The target is a DUF7674 domain-containing protein from Sphingobacterium, or possibly one domain of it: MEKITSQEMANYVGRHIRKLSPQLKRFKSEENVAAVMQVIVSYMRELCQKKNFRYVQRILSCVGILYQKGDQHIRQHVEYLFMHCLTRMDHLCSSKQWSRIISQLPQGLKEVYIIQHIK

The starting binder is a nanobody: QVQLQESGGGLVQPGGSLRLSCAASGFTSRDYALSWVRQAPGEGREWVSSIFWSDDSTYYADSVKGRFTIARDNVKNTLYLLMDSLKSDDTAVYYCARINLDPSAGRTSWGQGTQVTVSS

Computed backbone of the complex, before any changes:
Amino acid sequence: MEKITSQEMANYVGRHIRKLSPQLKRFKSEENVAAVMQVIVSYMRELCQKKNFRYVQRILSCVGILYQKGDQHIRQHVEYLFMHCLTRMDHLCSSKQWSRIISQLPQGLKEVYIIQHIK
Amino acid sequence: QVQLQESGGGLVQPGGSLRLSCAASGFTSRDYALSWVRQAPGEGREWVSSIFWSDDSTYYADSVKGRFTIARDNVKNTLYLLMDSLKSDDTAVYYCARINLDPSAGRTSWGQGTQVTVSS
Repeated sequence: MEKITSQEMANYVGRHIRKLSPQLKRFKSEENVAAVMQVIVSYMRELCQKKNFRYVQRILSCVGILYQKGDQHIRQHVEYLFMHCLTRMDHLCSSKQWSRIISQLPQGLKEVYIIQHIK
Repeated sequence: QVQLQESGGGLVQPGGSLRLSCAASGFTSRDYALSWVRQAPGEGREWVSSIFWSDDSTYYADSVKGRFTIARDNVKNTLYLLMDSLKSDDTAVYYCARINLDPSAGRTSWGQGTQVTVSS
């Protein structure tokens, strides 16, 4: 059941990743999926650089739910923006840390990762 | 060097069953997913199923859920795909693939494929 709309995305993310709540206030109830996703990607990149993997896992869990329960616009941005950017973050982590991140991806995101690596 | 060798393909009637095997060797890292990928004539590659080494979690494409089962034998380093209730749409070359979770361990490794043909 799809329960998260593009208009609700900023509020949903701000509730579940409280550190981002101030940045996301400016994305009111309009469709700001790309902008919200870019905020998430930027924060994840920062956390990888700081080796803060507990908070990385919170982001992955949140994005996993966005993919599972989000509308088609959200799901497309998870596939084409978030997962694409995630794949390019391997340079910011050690090989060991990267493998851990990918192995702990939520189910839906693991499937996207696999599909991106069989083409 | 990673080596993957598929076997067990063949001709089977609709509703039939097959078990594919993939002998795997040469792994230098334990952070990988083993996968089955198929390709029908004139089509692109289609992911079928994966199993992650770290926790043995399994994942299936919607087209095969409930009919196919992925499994591995860690003692023999062998990956299996148990295929039940086969349909003509399952006709394809089936490849075993190893997807590295660690990018420095190299690109995806592929086997040579084994043909599965479902026809009356």

The site is mostly helical. The target's Ile114 and Ile118 offer a hydrophobic surface to the nanobody's framework and binding loops (CDRs). CDR2 meets target Gln107, Lys110 and Glu111, while CDR3 reaches target Asp90, Ser95 and His117. Numbering is sequential along each chain and follows no antibody scheme. All structures and effects described here are predictions from a structural model, plausible but untested by experiment.

Each variant is built on the working design, the best so far, and compared with it. Y59V/D102E leaves predicted binding essentially unchanged. Binder Val59 lacks the tyrosine's hydrogen bond to target Lys110, although binder Ser57 supplies one. Binder Glu102 keeps a hydrogen bond to target Ser95 and reaches Trp98, but sits near the like-charged Asp90. Gains and losses may cancel, and the starting design stays.

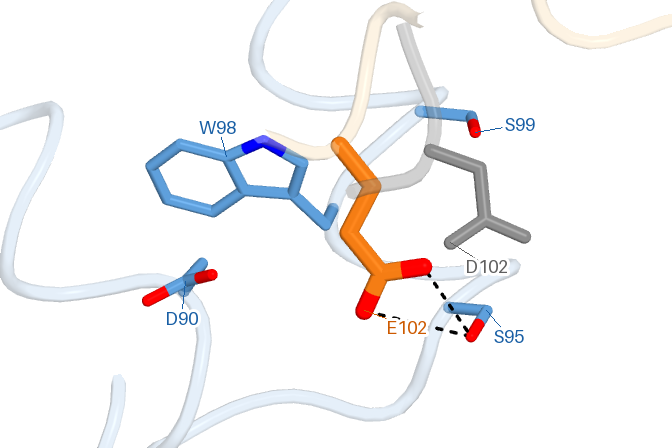
D102E near target Asp90, Ser95 and Trp98, with the old side chain gray, the new one orange and target residues blue. Dashes in these pictures mark polar contacts in a single prediction; the text goes by what most predictions agree on, which may be fewer bonds.

F52W/A105L improves predicted binding and becomes the working design. In CDR2, Phe52 touches target Lys110 and Ile114, and the larger tryptophan adds Ile102 and Tyr113, although binder Tyr59 loses its hold on target Lys110. CDR3 position 105 makes no lasting contact before or after. The broader ring is a likely explanation, but this pair alone cannot establish that.

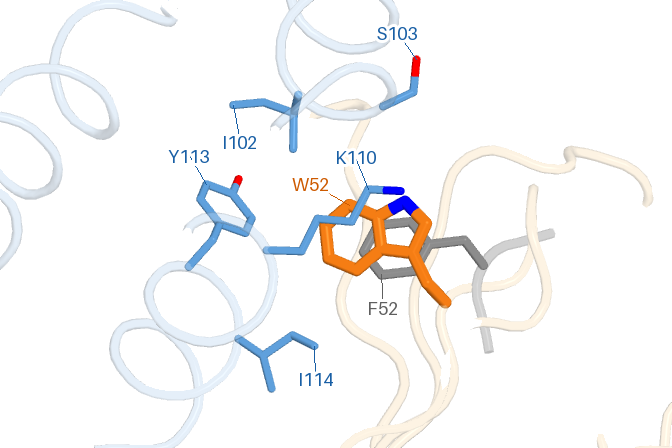
F52W among target Ile102, Lys110, Tyr113 and Ile114.

With R30D/A33V/L34M/I99L, predicted binding is improved, and all four mutations are carried forward. In CDR1, Val33 presents more hydrophobic surface to target Ile114, Asp30 grazes target Lys96 and Ser99, and Met34 stays off the interface. CDR3's Leu99 keeps target His117 but trades Ile114 and Ile118 for Tyr113. Elsewhere, binder Asp31 gains a hydrogen bond to target Ser103, and binder Ser35 meets target Ile118. No single mutation can take the credit.

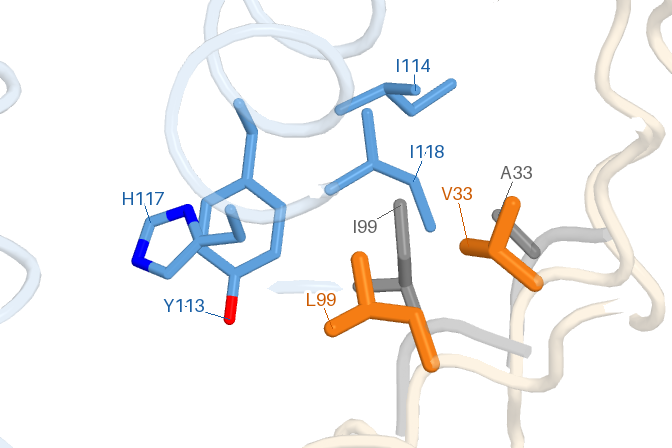
I99L and A33V beside target Tyr113, Ile114, His117 and Ile118.

L99I/T108R makes no appreciable difference to predicted binding. In CDR3, Ile99 exchanges target Tyr113 for Ile118, and the long Arg108 hydrogen-bonds to the backbone of target His117 and Lys119, where threonine only skims the surface. Exposed hydrogen bonds compete with water, which may limit their value. Neither mutation is kept.

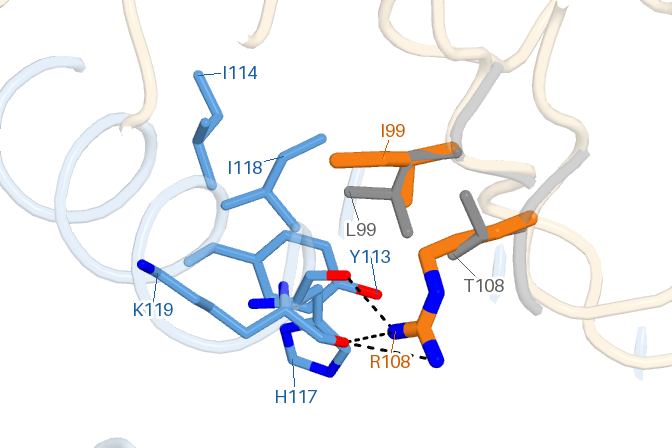
L99I and T108R near target Tyr113, His117, Ile118 and Lys119.

D55N reduces predicted binding. CDR2's Asp55 forms a salt bridge with target Lys110 and a hydrogen bond to Gln107, whereas asparagine merely brushes the lysine. Because the two side chains are nearly the same size, the negative charge is probably what matters.

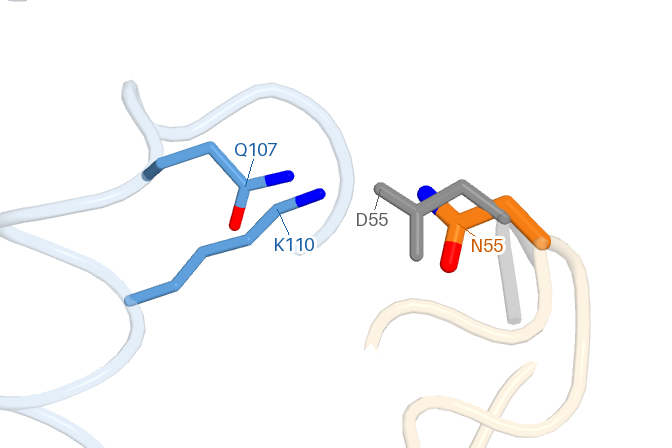
D55N beside target Gln107 and Lys110.

Under M34L/T58I, predicted binding is greatly reduced. Neither position, in CDR1 and CDR2 respectively, holds a contact with the target before or after, so direct contacts do not explain this. Binder Asp31 and Ser57 lose their hydrogen bonds to target Ser103 and Gln107, which suggests that the loops settle differently.

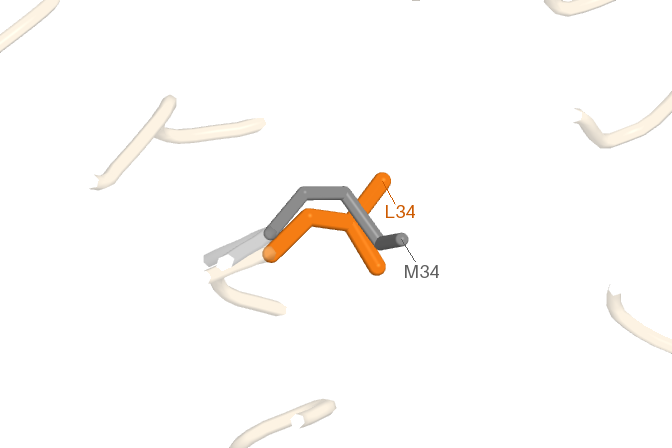
M34L, with no target residue close enough to be drawn.

The variant S35M/S54T lowers predicted binding. CDR1's Met35 touches target Ile118 as serine does, and CDR2's Thr54 remains at the edge of target Ser103. The extra bulk finds no new partner and may displace its neighbors: binder Ser50 leaves target Ile114, and the hydrogen bonds from binder Asp31 and Ser57 disappear.

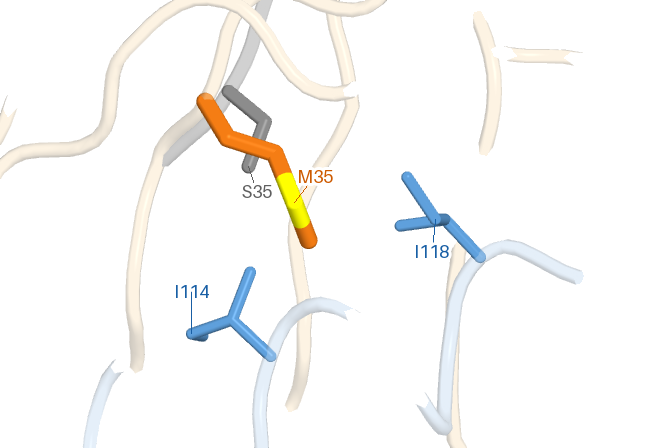
S35M near target Ile114 and Ile118.

For D30P/P103G, predicted binding is reduced. CDR3's Pro103 rests against target Ser95 and Trp98, while glycine makes only glancing contact with Asp90 and Trp98. Binder Pro30 loses the aspartate's faint contacts, and framework Val37 and Trp47 separate from target Ile118. Lost packing or altered loop flexibility at either position could be responsible.

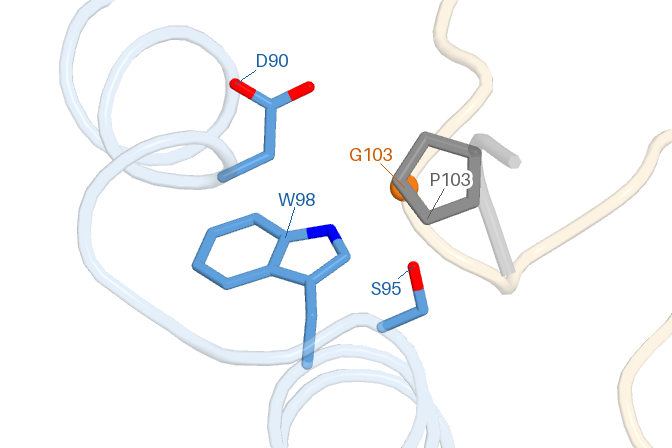
P103G near target Asp90, Ser95 and Trp98.

D55S/Y59R/D102S/R107P sharply reduces predicted binding. The salt bridges from binder Asp55 to target Lys110 and from binder Arg107 to target Asp90 both vanish. Binder Arg59 makes a new one with target Glu111, and binder position 102 switches its hydrogen bond from target Ser95 to Asp90. These replacements apparently fall short, and proline may also distort CDR3.

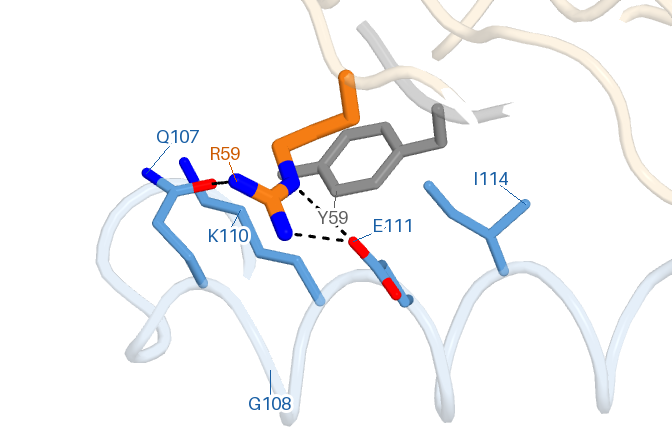
Y59R beside target Gln107, Lys110 and Glu111.

With D30Y/W52D/Y59W/D102N, predicted binding is about the same, so the working design stands. Binder Asp52 gives up the tryptophan's packing but takes over from Asp55 as the salt-bridge partner of target Lys110. Binder Trp59 spreads across target Gln107, Lys110, Glu111 and Ile114, binder Asn102 hydrogen-bonds to target Ser95 and Ser99, and binder Tyr30 finds no partner. Ring and charge seem to have been redistributed within CDR2 at little net cost.

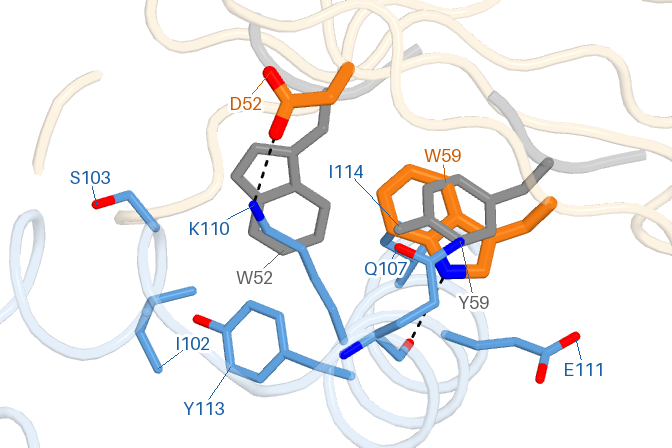
Y59W and W52D among target Gln107, Lys110, Glu111 and Ile114.

D30R/V33A/W53G/T58I brings a large reduction in predicted binding. The model cannot place this variant reliably, so there are no new contacts to read. Beforehand, binder Val33 lies against target Ile114, while binder Asp30 is peripheral and Trp53 and Thr58 have no stable contact. The cause cannot be assigned to any one mutation.

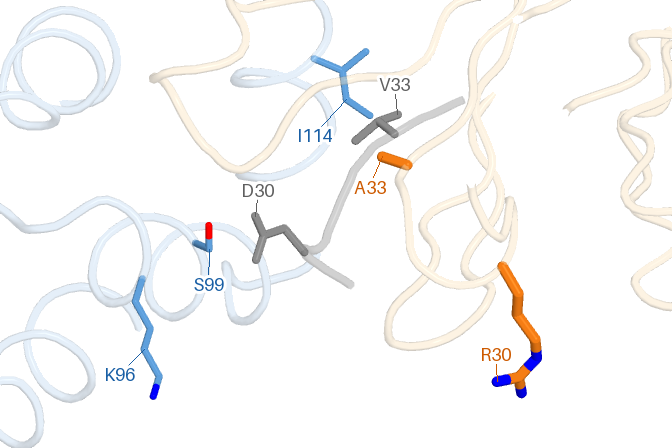
V33A and D30R with target Lys96, Ser99 and Ile114.

V33F weakens predicted binding. Where CDR1's valine touches only target Ile114, phenylalanine also reaches Ile102, Lys110 and Tyr113. However, binder Trp52 already covers that surface, and it now loses target Lys110. The two rings probably compete for space, a reminder that more contacts from one residue need not help the whole interface.

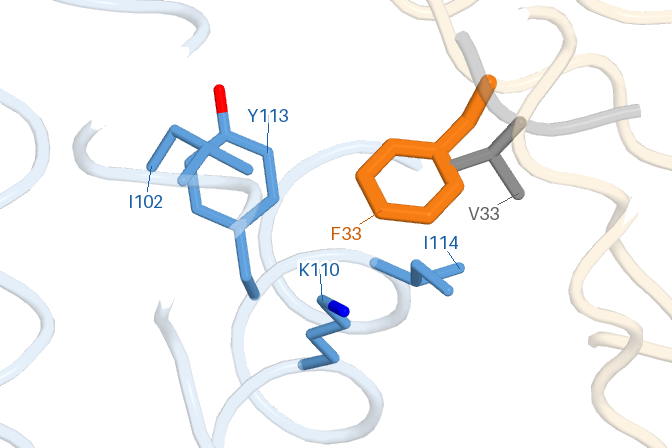
V33F among target Ile102, Lys110, Tyr113 and Ile114.

After S104F, predicted binding is reduced. CDR3's serine only grazes target Ser95, and phenylalanine presses against it, while binder Ser57 loses its hydrogen bond to target Gln107. A small polar partner probably offers too little burial for a large hydrophobic ring.

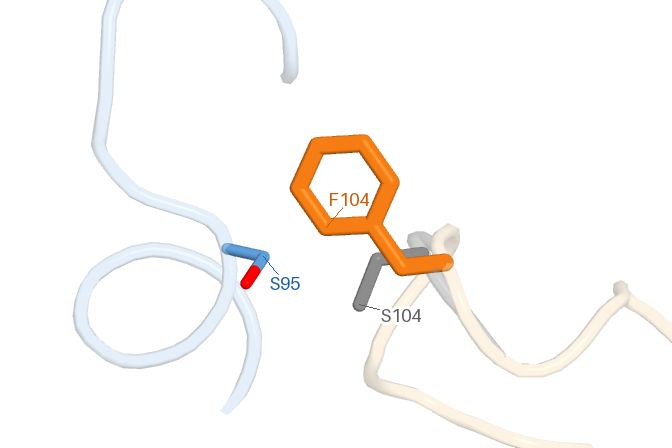
S104F beside target Ser95.

W52F reduces predicted binding. The smaller CDR2 ring keeps target Lys110 and Ile114 but no longer reaches Ile102 or Tyr113, and binder Asp31 and Ser57 lose their hydrogen bonds. This reversal isolates position 52, supporting the idea that tryptophan contributes to the earlier gain from F52W/A105L.

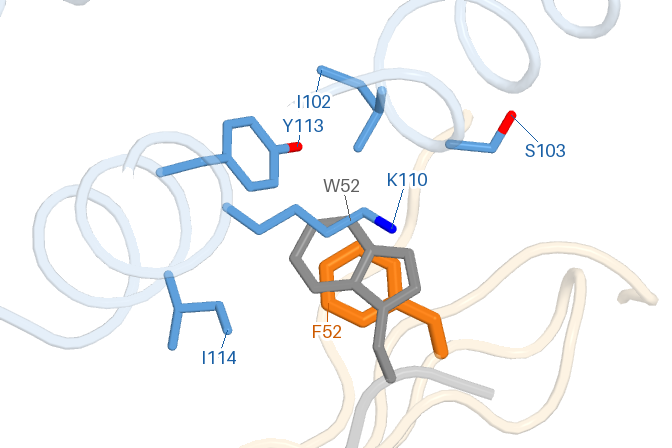
W52F among target Ile102, Lys110, Tyr113 and Ile114.

T28F/D30S/S54A/L99I leaves predicted binding much reduced. Binder Phe28, Ser30 and Ala54 hold no contacts, and binder Ile99 swaps target Tyr113 for Ile114 and Ile118. The salt bridge from binder Asp55 to target Lys110 breaks, as does the hydrogen bond from binder Asp31 to target Ser103. These indirect losses may contribute, though their source is unclear.

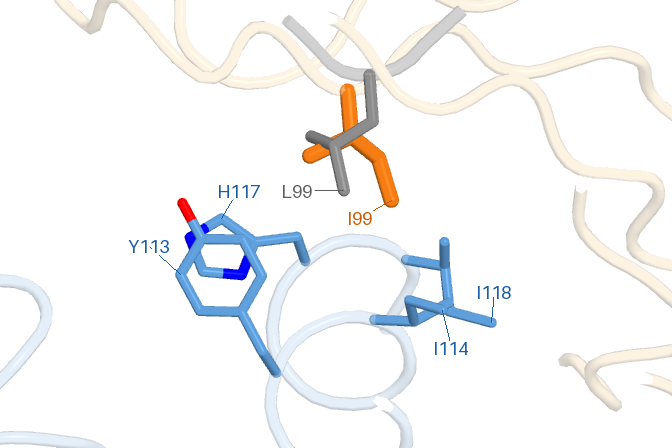
L99I near target Tyr113, Ile114, His117 and Ile118.

With D56G, predicted binding is improved, and this variant becomes the working design. The contacts do not explain why, since neither residue engages the target steadily and nothing is gained or lost elsewhere. Glycine tolerates backbone angles that other residues disfavor, so it might relax the CDR2 turn beside binder Asp55.

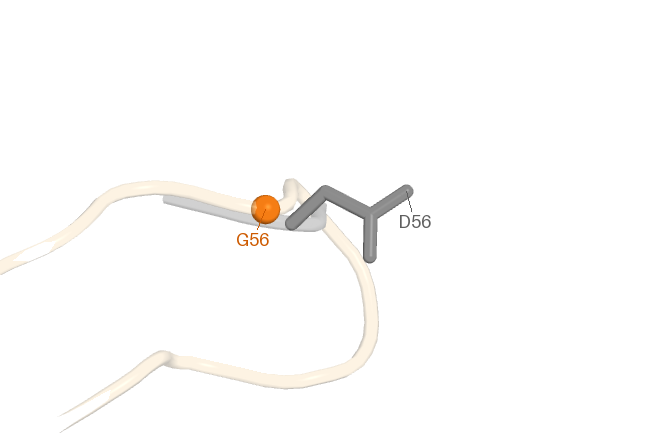
D56G, with no target residue near enough to show.

V33I/S50E/Y59F/L101Q strongly reduces predicted binding, and the model finds no dependable arrangement for the complex. In the working design, binder Val33 and Ser50 touch target Ile114, binder Tyr59 hydrogen-bonds to target Gln107, and binder Leu101 nestles against target Ile102 and Tyr113. Adding charge or polarity at these hydrophobic contacts could be costly, as could crowding or losing the tyrosine hydroxyl.

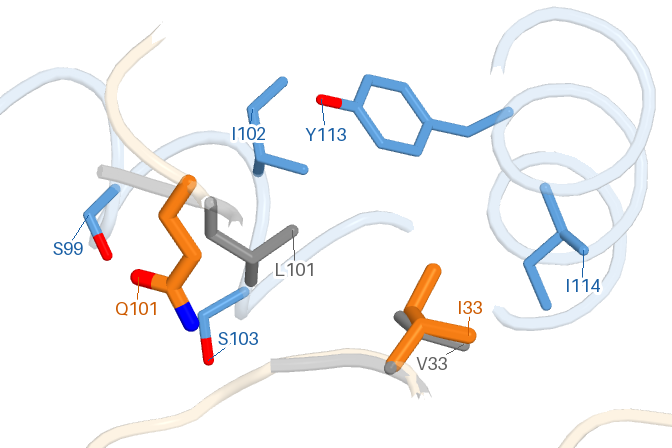
L101Q and V33I, laid onto the earlier design's pose, near target Ile102, Tyr113 and Ile114.

For Y32Q/W52F, predicted binding falls steeply. Binder Phe52 again misses target Ile102 and Tyr113, and binder Asp31 lets go of target Ser103. CDR1 position 32 has no lasting contact in either form. The drop exceeds that for W52F alone, so Tyr32 may support its loop, although the working design has changed in between.

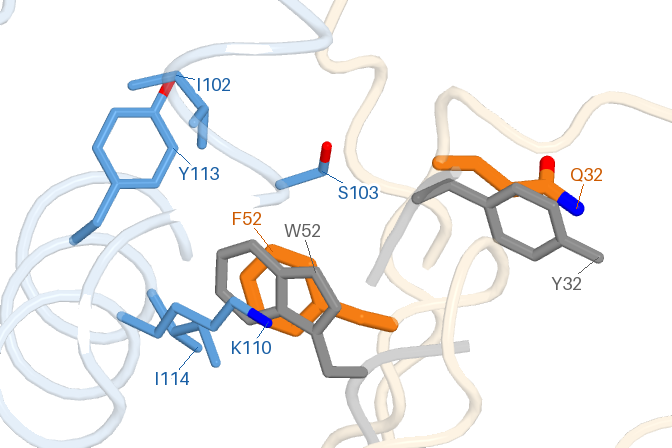
W52F and Y32Q with target Ile102, Ser103, Lys110 and Tyr113.

L99I/L105S greatly reduces predicted binding. In CDR3, Ile99 adds target Ile114 to the His117 and Ile118 that leucine now touches, and position 105 stays off the interface. Binder Asp31 and Ser35 lose target Ser103 and Ile118, respectively. Since L99I is tolerated alongside T108R, Leu105 may help shape the loop, but neither mutation is tested alone.

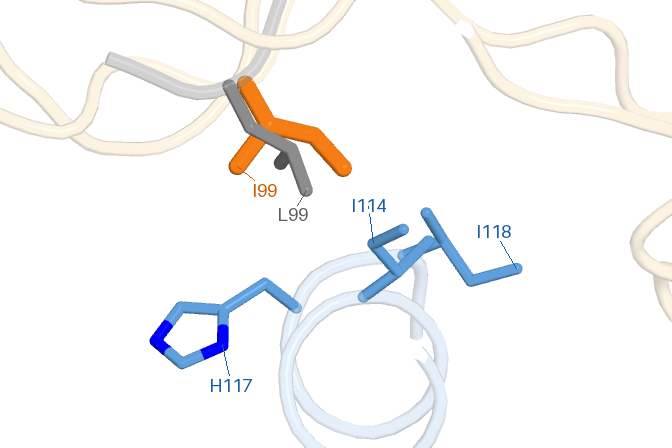
L99I beside target Ile114, His117 and Ile118.

The best design overall carries R30D/A33V/L34M/F52W/D56G/I99L/A105L. Its predicted binding is greatly improved over the start, and its interface is modelled with moderate confidence: QVQLQESGGGLVQPGGSLRLSCAASGFTSDDYVMSWVRQAPGEGREWVSSIWWSDGSTYYADSVKGRFTIARDNVKNTLYLLMDSLKSDDTAVYYCARLNLDPSLGRTSWGQGTQVTVSS

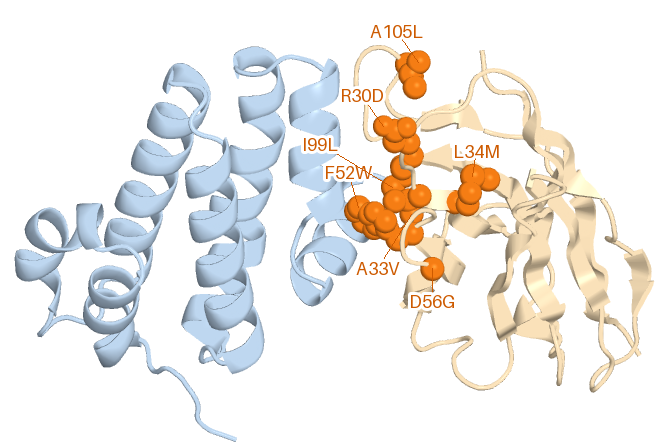
The final complex, with the target pale blue, the binder pale orange and side chains that differ from the start as orange spheres.

The predictions favor a binder that covers the target's Ile102, Tyr113, Ile114 and Ile118 with well-fitted hydrophobic side chains. On the binder, that means tryptophan over phenylalanine at 52, a compact valine at 33, aliphatic residues such as leucine at 99 and 101, and framework Val37 and Trp47. Around this core they favor an acidic partner for target Lys110, supplied by binder Asp55. Polar groups complete the rim, with binder Asp31 at target Ser103, binder Ser57 and Tyr59 at target Gln107, and binder Asp102 at target Ser95, while binder Pro103 rests on target Trp98.

They disfavor removing the lysine's partner without a replacement, adding phenylalanine at binder position 33 or 104 and, less certainly, enlarging Ser35 or putting polar groups into the hydrophobic core. Binder residues off the interface also deserve care: glycine is preferred to aspartate at 56, and changing 34 and 58 together carries a large predicted cost.